Designing an antibody Fv against an ATP synthase delta/epsilon subunit domain

The site posed a problem of mixed chemistry. Its β-strands carried hydrophobic side chains among acidic and basic ones, so a binder had to cover greasy surface while accommodating nearby charges and backbone polar groups. The target was the ATP synthase F1 complex delta/epsilon subunit N-terminal domain-containing protein from Candidatus Amesbacteria. All structures and binding effects described here, however plausible, were computed and not measured.

Target sequence: MAKLALQVEVRSRQGLMFEGELFALSSFNKTGPFDVLPTHTNFITMIKDKLTLRRQDGRTEEINVADGVMMVEGNKVKVFLGITKT

Starting Fv: VH: QVQLVQSGAEVKKPGASVKVSCKASGYTITSDEINWVRQAPGQGLEWMGWINPYSGTTNYAQKVQGRVTMTADTSTSTAYMDLRSLRSDDTAVYYCARIPSSLGPVGVFALDVWGQGTTVTVSS VL: DIVMTQTPLSLSVTPGQPASISCKSSQSLEDFFGFISLYWYLQKPGQPPQLLIYEVSNRASGVPDRFSGSGSGTDFTLKISRVEAEDVGIYYCMQKVDFRLTFGQGTKVEIK

Backbone model:
């Protein structure tokens, strides 16, 4: 039986930084730190500071975030970093 | 040198099943998606699905849903595609191909490395 | 699933002349952020497919600059500015929306 997973895209103005399966994502918004796990809860949030990619094998990878937007739809997550034009 | 090496040609009768292997060489199948694409004689490419080797998560094309099982063994860096209840229109060359999952400033997340293909012939 | 339709299905081109291949999708391939997961592959005779163009217009490593891709929405084009003998084969467009893939029917390019 396959484990639940997020299907994730992370983009910047330069292009696609990551595409694939993750166990979870962690980041920060106005109210503080938060995690995204495989669920069917839909939401959109602005993100800042850091995005942590948590792979199924336990490895983590981090991206520094000035500003971004995260969209969650079921088990699918799309992230765009660098939403403000400077 | 990154390669995907597939098992040899198969001849099967209708109703049988076939299991094709796809072994990674020159790198370890980590969390790359391994896709399966087939091509019937004189026809175009048809995507069959993918597997994530670590999680076992699969995504199958609608046309083969219910007849296909994709598996992987990360200890041998090998992916498998098992197609059951074979019909004559399953005669095709079957390819495995990967989509990389590495993080970087800019990546190419496309079918970039393909196996050599495995011919499966289904005849009565 | 999204249907990808290529025209023409066959091209016969005098060496050194341009070629143009159209690919249309049954729905827009643009995501919320305006990015498009549209790809071009070449399958040379007796070989597996190889990536030419990723994300509409970016050439894969080692692909000559005579190949260019363009388009948006549902309409995409691959152009070869000067066809050479090594360009013979079948060209496929492919979409990858929501982690599912669909190929066009293919366009066979020959030298004549």
């Amino acid at each position: 039986m396959a484990k639940l997973a997020l299907q994730v895209e992370v983009r910047s103005r330069q292009g696609l930084m990551f595409e694939g399966e993750l166990f979870a994502l962690s980041s920060f918004n106005k109210t503080g730190p938060f995690d995204v796990l495989p669920t069917h809860t839909n939401f959109i949030t602005m993100i800042k500071d850091k995005l942590t990619l948590r792979r199924q094998d336990g490895r983590t990878e981090e991206i520094n975030v000035a500003d971004g937007v995260m969209m969650v739809e079921g088990n699918k997550v799309k992230v765009f970093l660098g939403i403000t034009k400077t | 040198q990154v390669q995907l090496v597939q098992s040899g040609a198969e001849v099967k009768k209708p109703g049988a099943s076939v299991k094709v292997s796809c072994k990674a060489s020159g790198y370890t199948i980590t969390s790359d998606e391994i896709n399966w694409v087939r091509q019937a004689p004189g026809q175009g490419l048809e995507w069959m699905g993918w597997i994530n080797p670590y999680s076992g998560t699969t995504n199958y094309a609608q046309k083969v849903q219910g007849r296909v099982t994709m598996t992987a063994d990360t200890s041998t860096s090998t992916a498998y595609m098992d197609l059951r209840s074979l019909r004559s229109d399953d005669t095709a060359v079957y390819y495995c191909a990967r989509i990389p999952s590495s993080l970087g400033p800019v990546g190419v997340f496309a079918l970039d490395v393909w196996g050599q293909g495995t011919t499966v012939t289904v005849s009565s | 699933d999204i249907v990808m339709t290529q025209t023409p299905l066959s091209l016969s081109v005098t060496p050194g002349q341009p070629a143009s291949i159209s690919c249309k999708s049954s729905q827009s391939l643009e995501d919320f952020f305006g990015f498009i997961s549209l790809y071009w592959y070449l399958q040379k005779p007796g070989q597996p497919p190889q990536l030419l163009i990723y994300e509409v217009s970016n050439r894969a490593s080692g692909v000559p600059d005579r190949f260019s891709g363009s388009g948006s929405g549902t309409d995409f084009t691959l152009k070869i500015s000067r066809v050479e003998a090594e360009d013979v084969g079948i060209y496929y467009c492919m979409q990858k929306v929501d982690f599912r893939l669909t190929f066009g029917q293919g366009t066979k390019v020959e030298i004549k």

Binder residues carry H: for the heavy chain or L: for the light chain, and are numbered sequentially along each chain. Target residues have no prefix.

In the starting model, CDR-H3 lay along the target's L16 to E19 stretch, where H:G104 and H:G107 made backbone hydrogen bonds to M17 and L16. CDR-H2 met E21. In CDR-L1, L:F32, L:F33 and L:F35 covered a patch that included V69, M71 and F80, while light-chain salt bridges reached R11, E19 and K76. Each variant was made from, and compared with, the best design so far.

Variant 1. L:S37D put a carboxylate in place of a CDR-L1 serine that only grazed R11. The mutation was predicted to impair binding severely, and no reliable pose emerged. An acid near an arginine can look attractive, but R11 was already paired with L:D31 and L:E55, and the target's E9 lay close by. The extra negative charge may have crowded an already acidic neighbourhood.

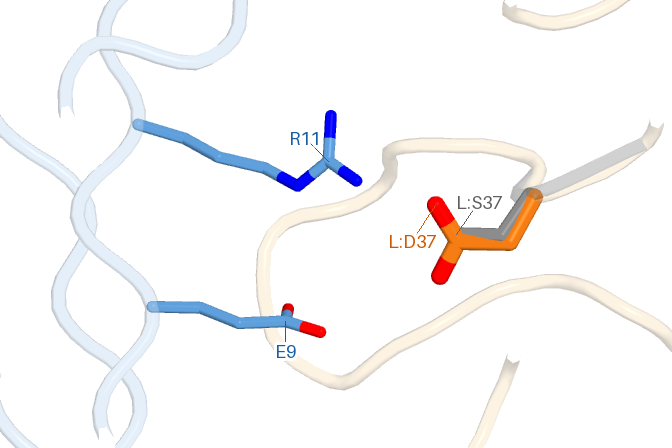
L:S37D overlaid on the earlier pose near E9 and R11, with the old side chain in gray, the new one in orange and target residues in blue. Here and below, any dashes link polar atoms that lie close in one sampled model; only those that persist from model to model count as bonds in the text.

Variant 2. H:P105I replaced a CDR-H3 proline in light contact with S12, Q14, L16 and M17. Predicted affinity was far lower, and the complex could not be placed with confidence. Such faint contacts did not explain the loss. Proline restricts the backbone, so it may have held the loop in shape for the hydrogen bonds made by the glycines on either side.

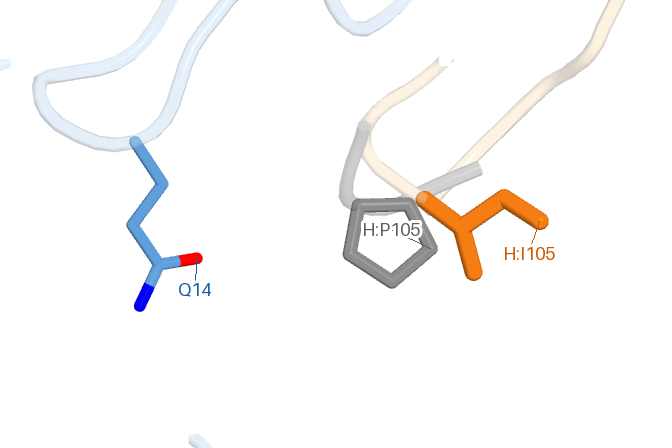
H:P105I, shown with the target's Q14.

Variant 3. H:V106L, H:F109R, L:F35W and L:F99L were introduced together. H:V106 had rested on Q14, H:F109 on L16 through E19, L:F35 on R11 and F80, and L:F99 on Q7, V8 and E19. This was expected to be a much weaker binder, and it had no dependable pose. Altering packing residues on both chains probably spoiled the fit, though no single mutation could be blamed. The starting Fv remained the best design so far.

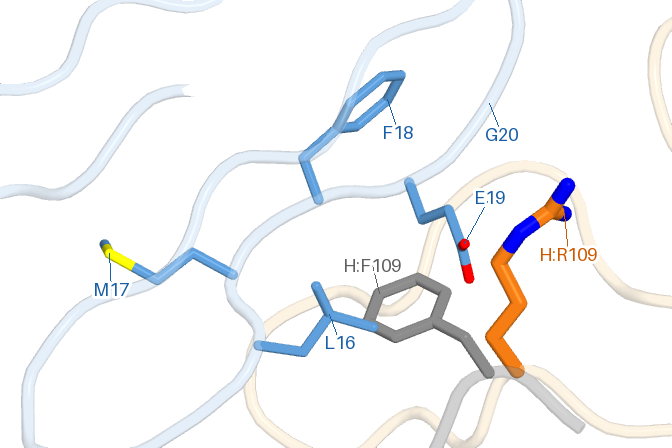
H:F109R, shown with target residues L16 through G20.

Variant 4. This variant combined H:W50Y in CDR-H2 with H:P100V, H:S102T and H:F109Y in CDR-H3. H:F109 had packed on L16 through E19. The others had only brushed the target: H:W50 at Q7, H:P100 at E19, and H:S102 at M17, F18 and R55. The modelled interaction got stronger, and all four mutations were carried forward. H:Y109 kept the ring's packing and added hydrogen bonds to the backbone of M17 and F18, while H:Y50 hydrogen-bonded to E21. H:V100 made no steady contact, H:T102 stayed peripheral, and H:S55 and H:T57 gained bonds to the K3 backbone. The tyrosines plausibly helped by pairing a ring with a hydroxyl on this partly polar surface, but neither was tested alone.

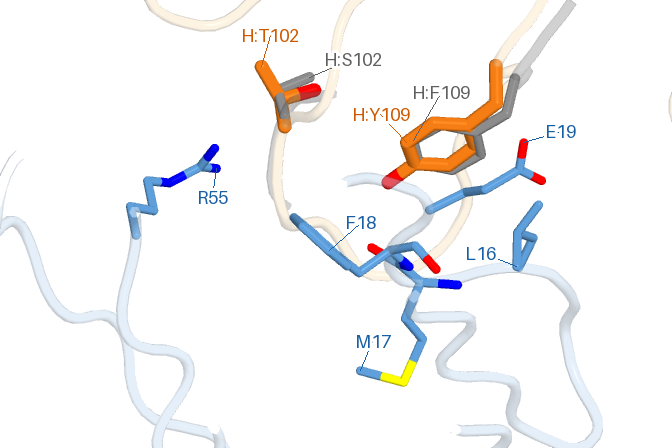
H:F109Y and H:S102T, shown with target residues L16 through E19 and R55.

Variant 5. H:Y54F and H:S55A each removed a hydroxyl from CDR-H2. H:Y54 had packed on Q56 and D57, while H:S55 had touched Q56 and hydrogen-bonded to E21 and the K3 backbone. The pair was predicted to improve binding and was kept. H:F54 and H:A55 preserved the packing, and H:Y50 now also lay against E21, although the serine's hydrogen bonds were gone. The contacts did not clearly explain the gain. Possibly the hydroxyls had not repaid the cost of shedding their water.

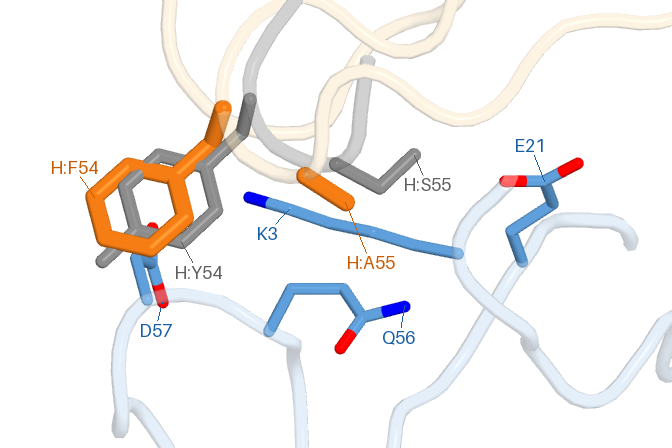
H:S55A and H:Y54F, shown with the target's K3, E21, Q56 and D57.

Variant 6. L:S37D was tried in the updated background, where the serine hydrogen-bonded to R11. Predicted affinity again fell steeply, with no trustworthy pose. The same result in both backgrounds suggested that this position suited a small neutral side chain better than an acid, even with an arginine within reach.

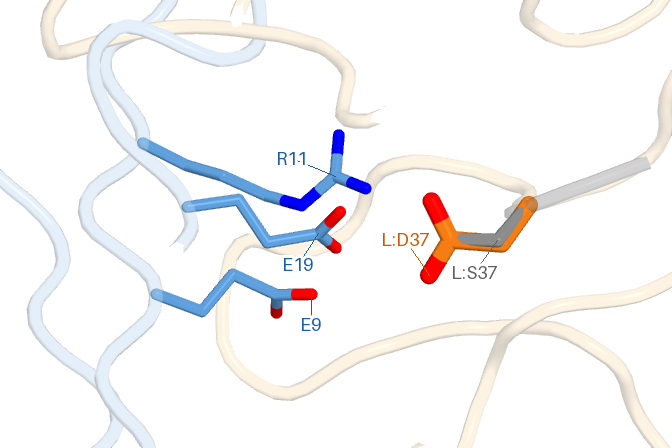
L:S37D overlaid on the earlier pose, with the target's E9, R11 and E19.

Variant 7. The mutations were H:Y50N, H:S101Q, H:G104M and H:Y109M. H:Y50 had hydrogen-bonded to Q7 and E21, H:S101 to the E19 backbone, and H:G104 to the M17 backbone. H:Y109 had covered L16 through E19 and bonded to the M17 backbone. The modelled interaction got much weaker. H:N50 made no lasting contact, and H:M109 kept some packing but lost its hold on M17. H:M104 retained the backbone bond, and H:Q101 found contacts with G20, E21 and R55. Losing both tyrosines probably outweighed these, though the effects could not be separated.

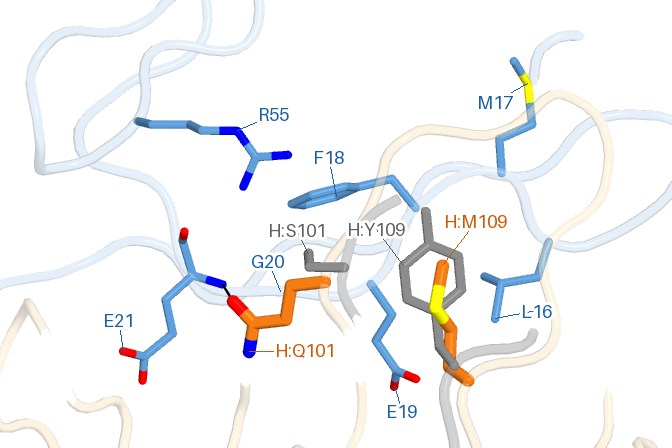
H:Y109M and H:S101Q, shown with target residues L16 through E21 and R55.

Variant 8. H:Y109R alone replaced the tyrosine that lay across L16 through E19 and bonded to the M17 backbone. It was expected to be a weaker binder. The arginine packed on L16 and E19 but lost M17 and F18, and it formed no salt bridge with E19. H:V106 also came away from Q14. The position appeared to need a ring lying on the strand more than a charge complementary to E19.

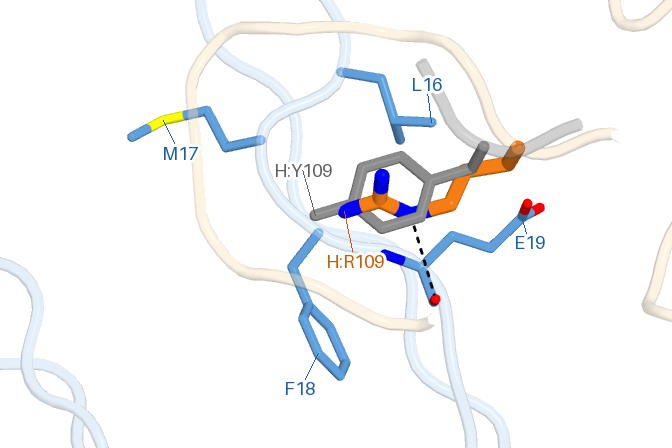
H:Y109R, shown with target residues L16 through E19.

Variant 9. H:S31K, H:G107S, H:Y109W and L:F99L came as a set. H:S31 had skimmed R55, Q56, D57 and R59, and H:G107 had bonded to the L16 backbone. H:Y109 had covered L16 through E19, and L:F99 had packed on Q7, V8, E19 and G20. The set was predicted to impair binding greatly. H:W109 made only glancing contact with L16 and E19, L:L99 lost V8, and H:Y50 lost its bond to Q7. H:S107 kept the backbone bond, and H:K31 just reached R59. Tryptophan may have been too bulky to sit as tyrosine did, although the other mutations could have contributed.

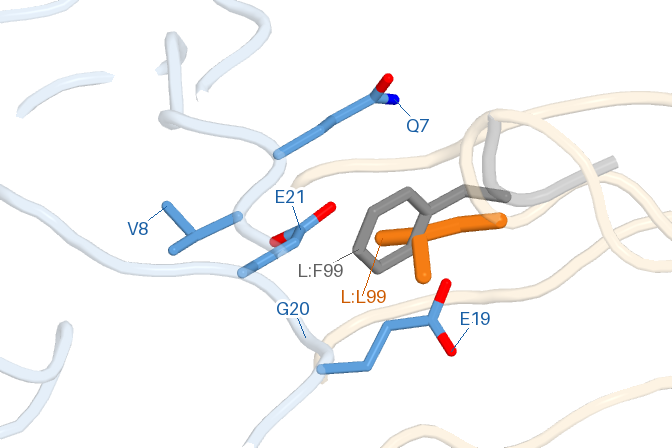
L:F99L, shown with the target's Q7, V8, E19, G20 and E21.

Variant 10. H:E33R reversed a charge in CDR-H1. The glutamate had hydrogen-bonded to the backbone of E21 while sitting near that residue's own carboxylate. Predicted affinity was much higher, and this became the best design so far. H:R33 packed on E19, formed a salt bridge with it and hydrogen-bonded to its backbone. H:S101 traded its bond to E19 for one to R55, and L:S37 lost its bond to R11. The likely reason for the gain was that one substitution both removed a repulsion and supplied an attraction at the acidic E19 and E21 pair.

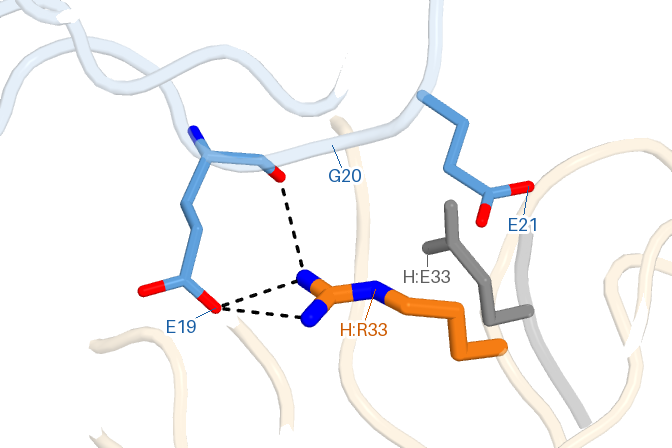
H:E33R, shown with the target's E19, G20 and E21.

Variant 11. H:T102Y and L:F99Y placed tyrosines in both CDR3 loops. The threonine had lightly touched M17, F18 and R55, and the phenylalanine had packed on Q7 and E19 through E21. The modelled interaction got weaker. H:Y102 remained marginal, while L:Y99 kept its packing and added hydrogen bonds to the backbone of V8 and G20. However, bonds were lost from H:R33 to the E19 backbone, from H:Y50 to Q7 and from H:S101 to R55. The new bonds may have come at the expense of better ones nearby.

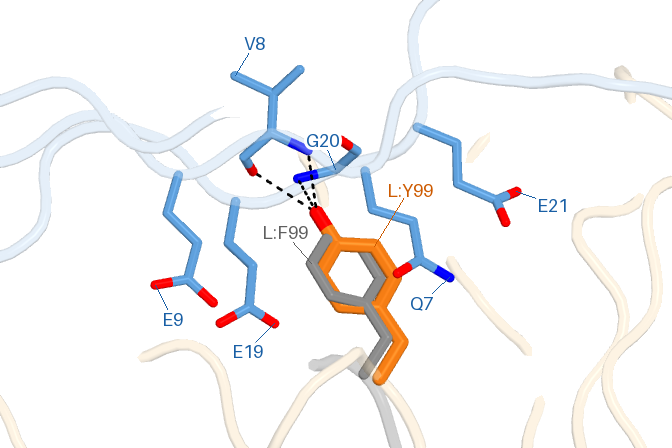
L:F99Y, shown with target residues Q7 through E9 and E19 through E21.

Variant 12. H:Y109E was paired with L:F99Y. H:Y109 had packed on L16 through E19 and bonded to the M17 and F18 backbone, and L:F99 had lain on Q7 and E19 through E21. This was expected to be a far weaker binder. The Fv adopted a different pose, in which H:E109 had no steady contact and L:Y99 hydrogen-bonded to E9. Since the previous variant had kept the L:99 packing with tyrosine, the glutamate was the likelier cause: it removed a ring and introduced an acid next to E19.

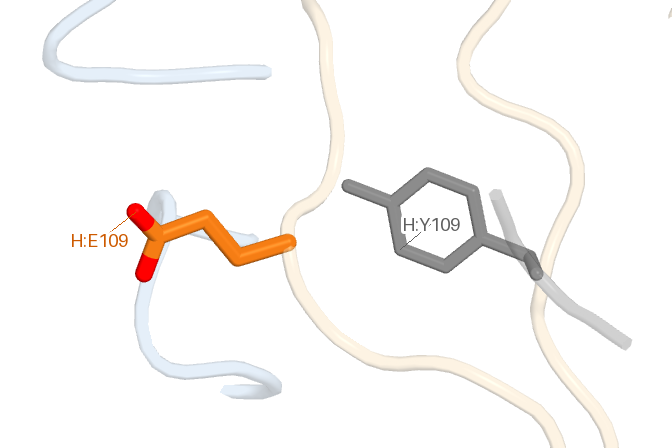
H:Y109E, with the earlier binder overlaid on the variant's pose and no target residue near enough to be drawn.

Variant 13. L:F99D exchanged the CDR-L3 ring on Q7, E19, G20 and E21 for a short acid. Predicted affinity dropped sharply, and modelling gave no convincing complex. Aspartate would have offered little packing surface and brought negative charge toward the target's glutamates, so both effects probably counted.

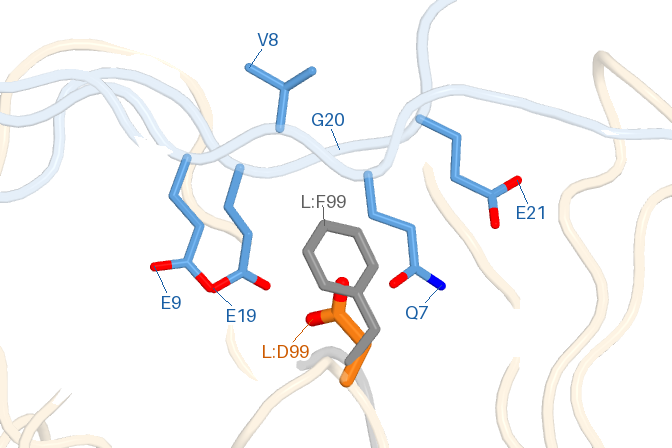
L:F99D overlaid on the earlier pose, with target residues Q7 through E9 and E19 through E21.

Variant 14. This variant carried H:R33V, H:L103H, H:P105G and H:Y109S. H:R33 had paired with E19, and H:L103 had packed on M17, F18, E61 and I63. H:P105 had brushed S12, Q14, L16 and M17, and H:Y109 had covered L16 through E19. The modelled interaction became far weaker. H:V33 had no steady contact, H:H103 kept only F18 and E61, H:G105 remained peripheral, and H:S109 was left with a hydrogen bond to E19. New bonds from H:S101 and H:T102 to the E19 backbone apparently could not offset the combined loss of charge pairing and hydrophobic cover.

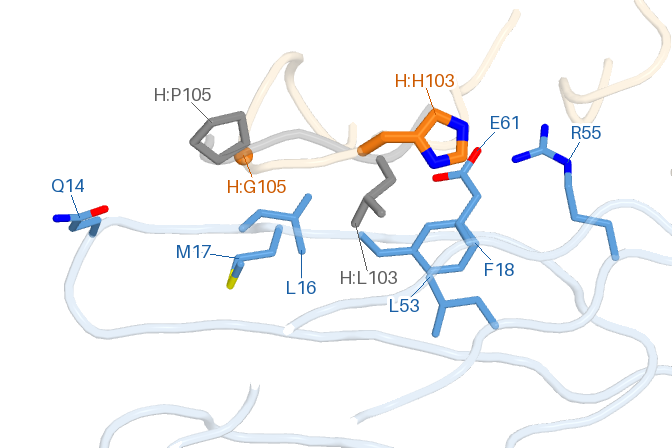
H:L103H and H:P105G, shown with the target's Q14, L16, M17, F18, L53, R55 and E61.

Variant 15. H:R33E restored the original glutamate in place of the arginine paired with E19, and H:T57S trimmed a threonine that hydrogen-bonded to E21. Together they were predicted to impair binding heavily. H:S57 kept its bond, whereas H:E33 lost the salt bridge and again sat near the like charge of E21. This mirrored variant 10 and pointed to the charge reversal as the main cause.

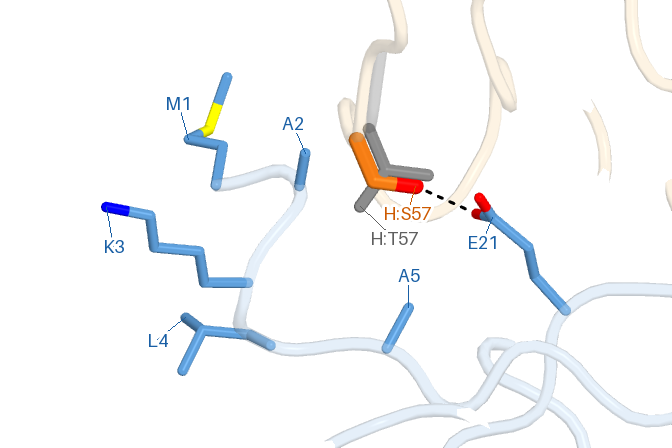
H:T57S, shown with target residues M1 through A5 and E21.

Variant 16. H:R33T, H:N52H, H:P105I and L:E55L were combined. H:R33 and L:E55 had formed salt bridges with E19 and R11 respectively, H:N52 had hydrogen-bonded to E21, and H:P105 had grazed S12, Q14, L16 and M17. Predicted affinity was much lower, and no pose was credible. H:P105I had been damaging alone in the starting design, so the cost of the other mutations remained uncertain.

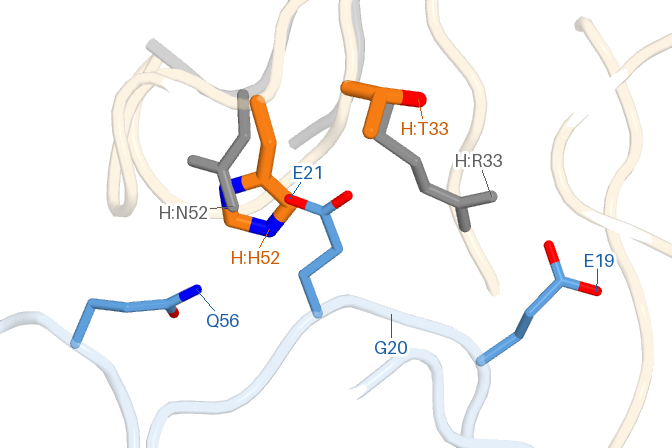
H:N52H and H:R33T overlaid on the earlier pose, with the target's E19, G20, E21 and Q56.

The best design overall was variant 10, which had a confidently modelled interface and was expected to be a much stronger binder than the starting Fv. It carried H:E33R, H:W50Y, H:Y54F, H:S55A, H:P100V, H:S102T and H:F109Y, with the light chain unchanged.

Final design: VH: QVQLVQSGAEVKKPGASVKVSCKASGYTITSDRINWVRQAPGQGLEWMGYINPFAGTTNYAQKVQGRVTMTADTSTSTAYMDLRSLRSDDTAVYYCARIVSTLGPVGVYALDVWGQGTTVTVSS VL: DIVMTQTPLSLSVTPGQPASISCKSSQSLEDFFGFISLYWYLQKPGQPPQLLIYEVSNRASGVPDRFSGSGSGTDFTLKISRVEAEDVGIYYCMQKVDFRLTFGQGTKVEIK

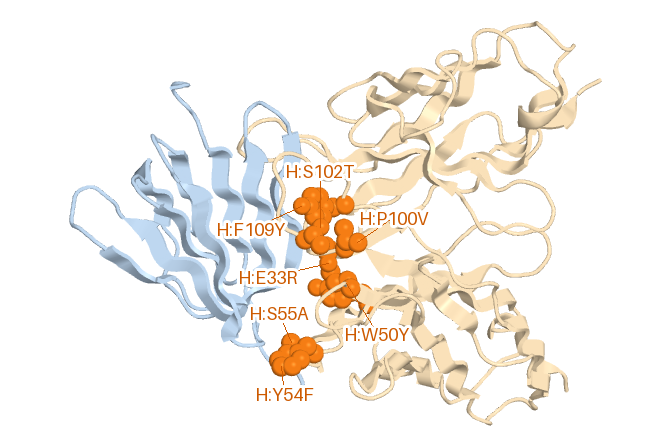
The whole final complex, with the target in pale blue, the binder in pale orange and side chains that differ from the start as orange spheres.

The predictions favored a binder built around the target's L16 to E21 stretch. The clearest preference was for arginine at H:33, facing E19, in place of an acid near E21. At H:109 they favored a ring the size of tyrosine or phenylalanine, with tyrosine also able to bond to the target backbone. They favored keeping proline at H:105, probably for loop shape, and phenylalanine at L:99.

Other features belonged to the best model but were not tested individually. H:Y50, H:N52 and H:T57 gave E21 neutral hydrogen-bond partners, H:F54 and H:A55 packed on Q56, and H:L103 covered M17, F18 and I63. The glycines at H:104 and H:107 bonded to the strand's backbone, the CDR-L1 phenylalanines covered the patch around M71 and F80, and L:E55, L:K96 and L:D98 formed salt bridges.

The predictions disfavored acids at H:33, L:37 and L:99, charged side chains at H:109, and isoleucine at H:105. Added hydrogen bonds or charges tended to be favored only when the surrounding packing and pairing survived.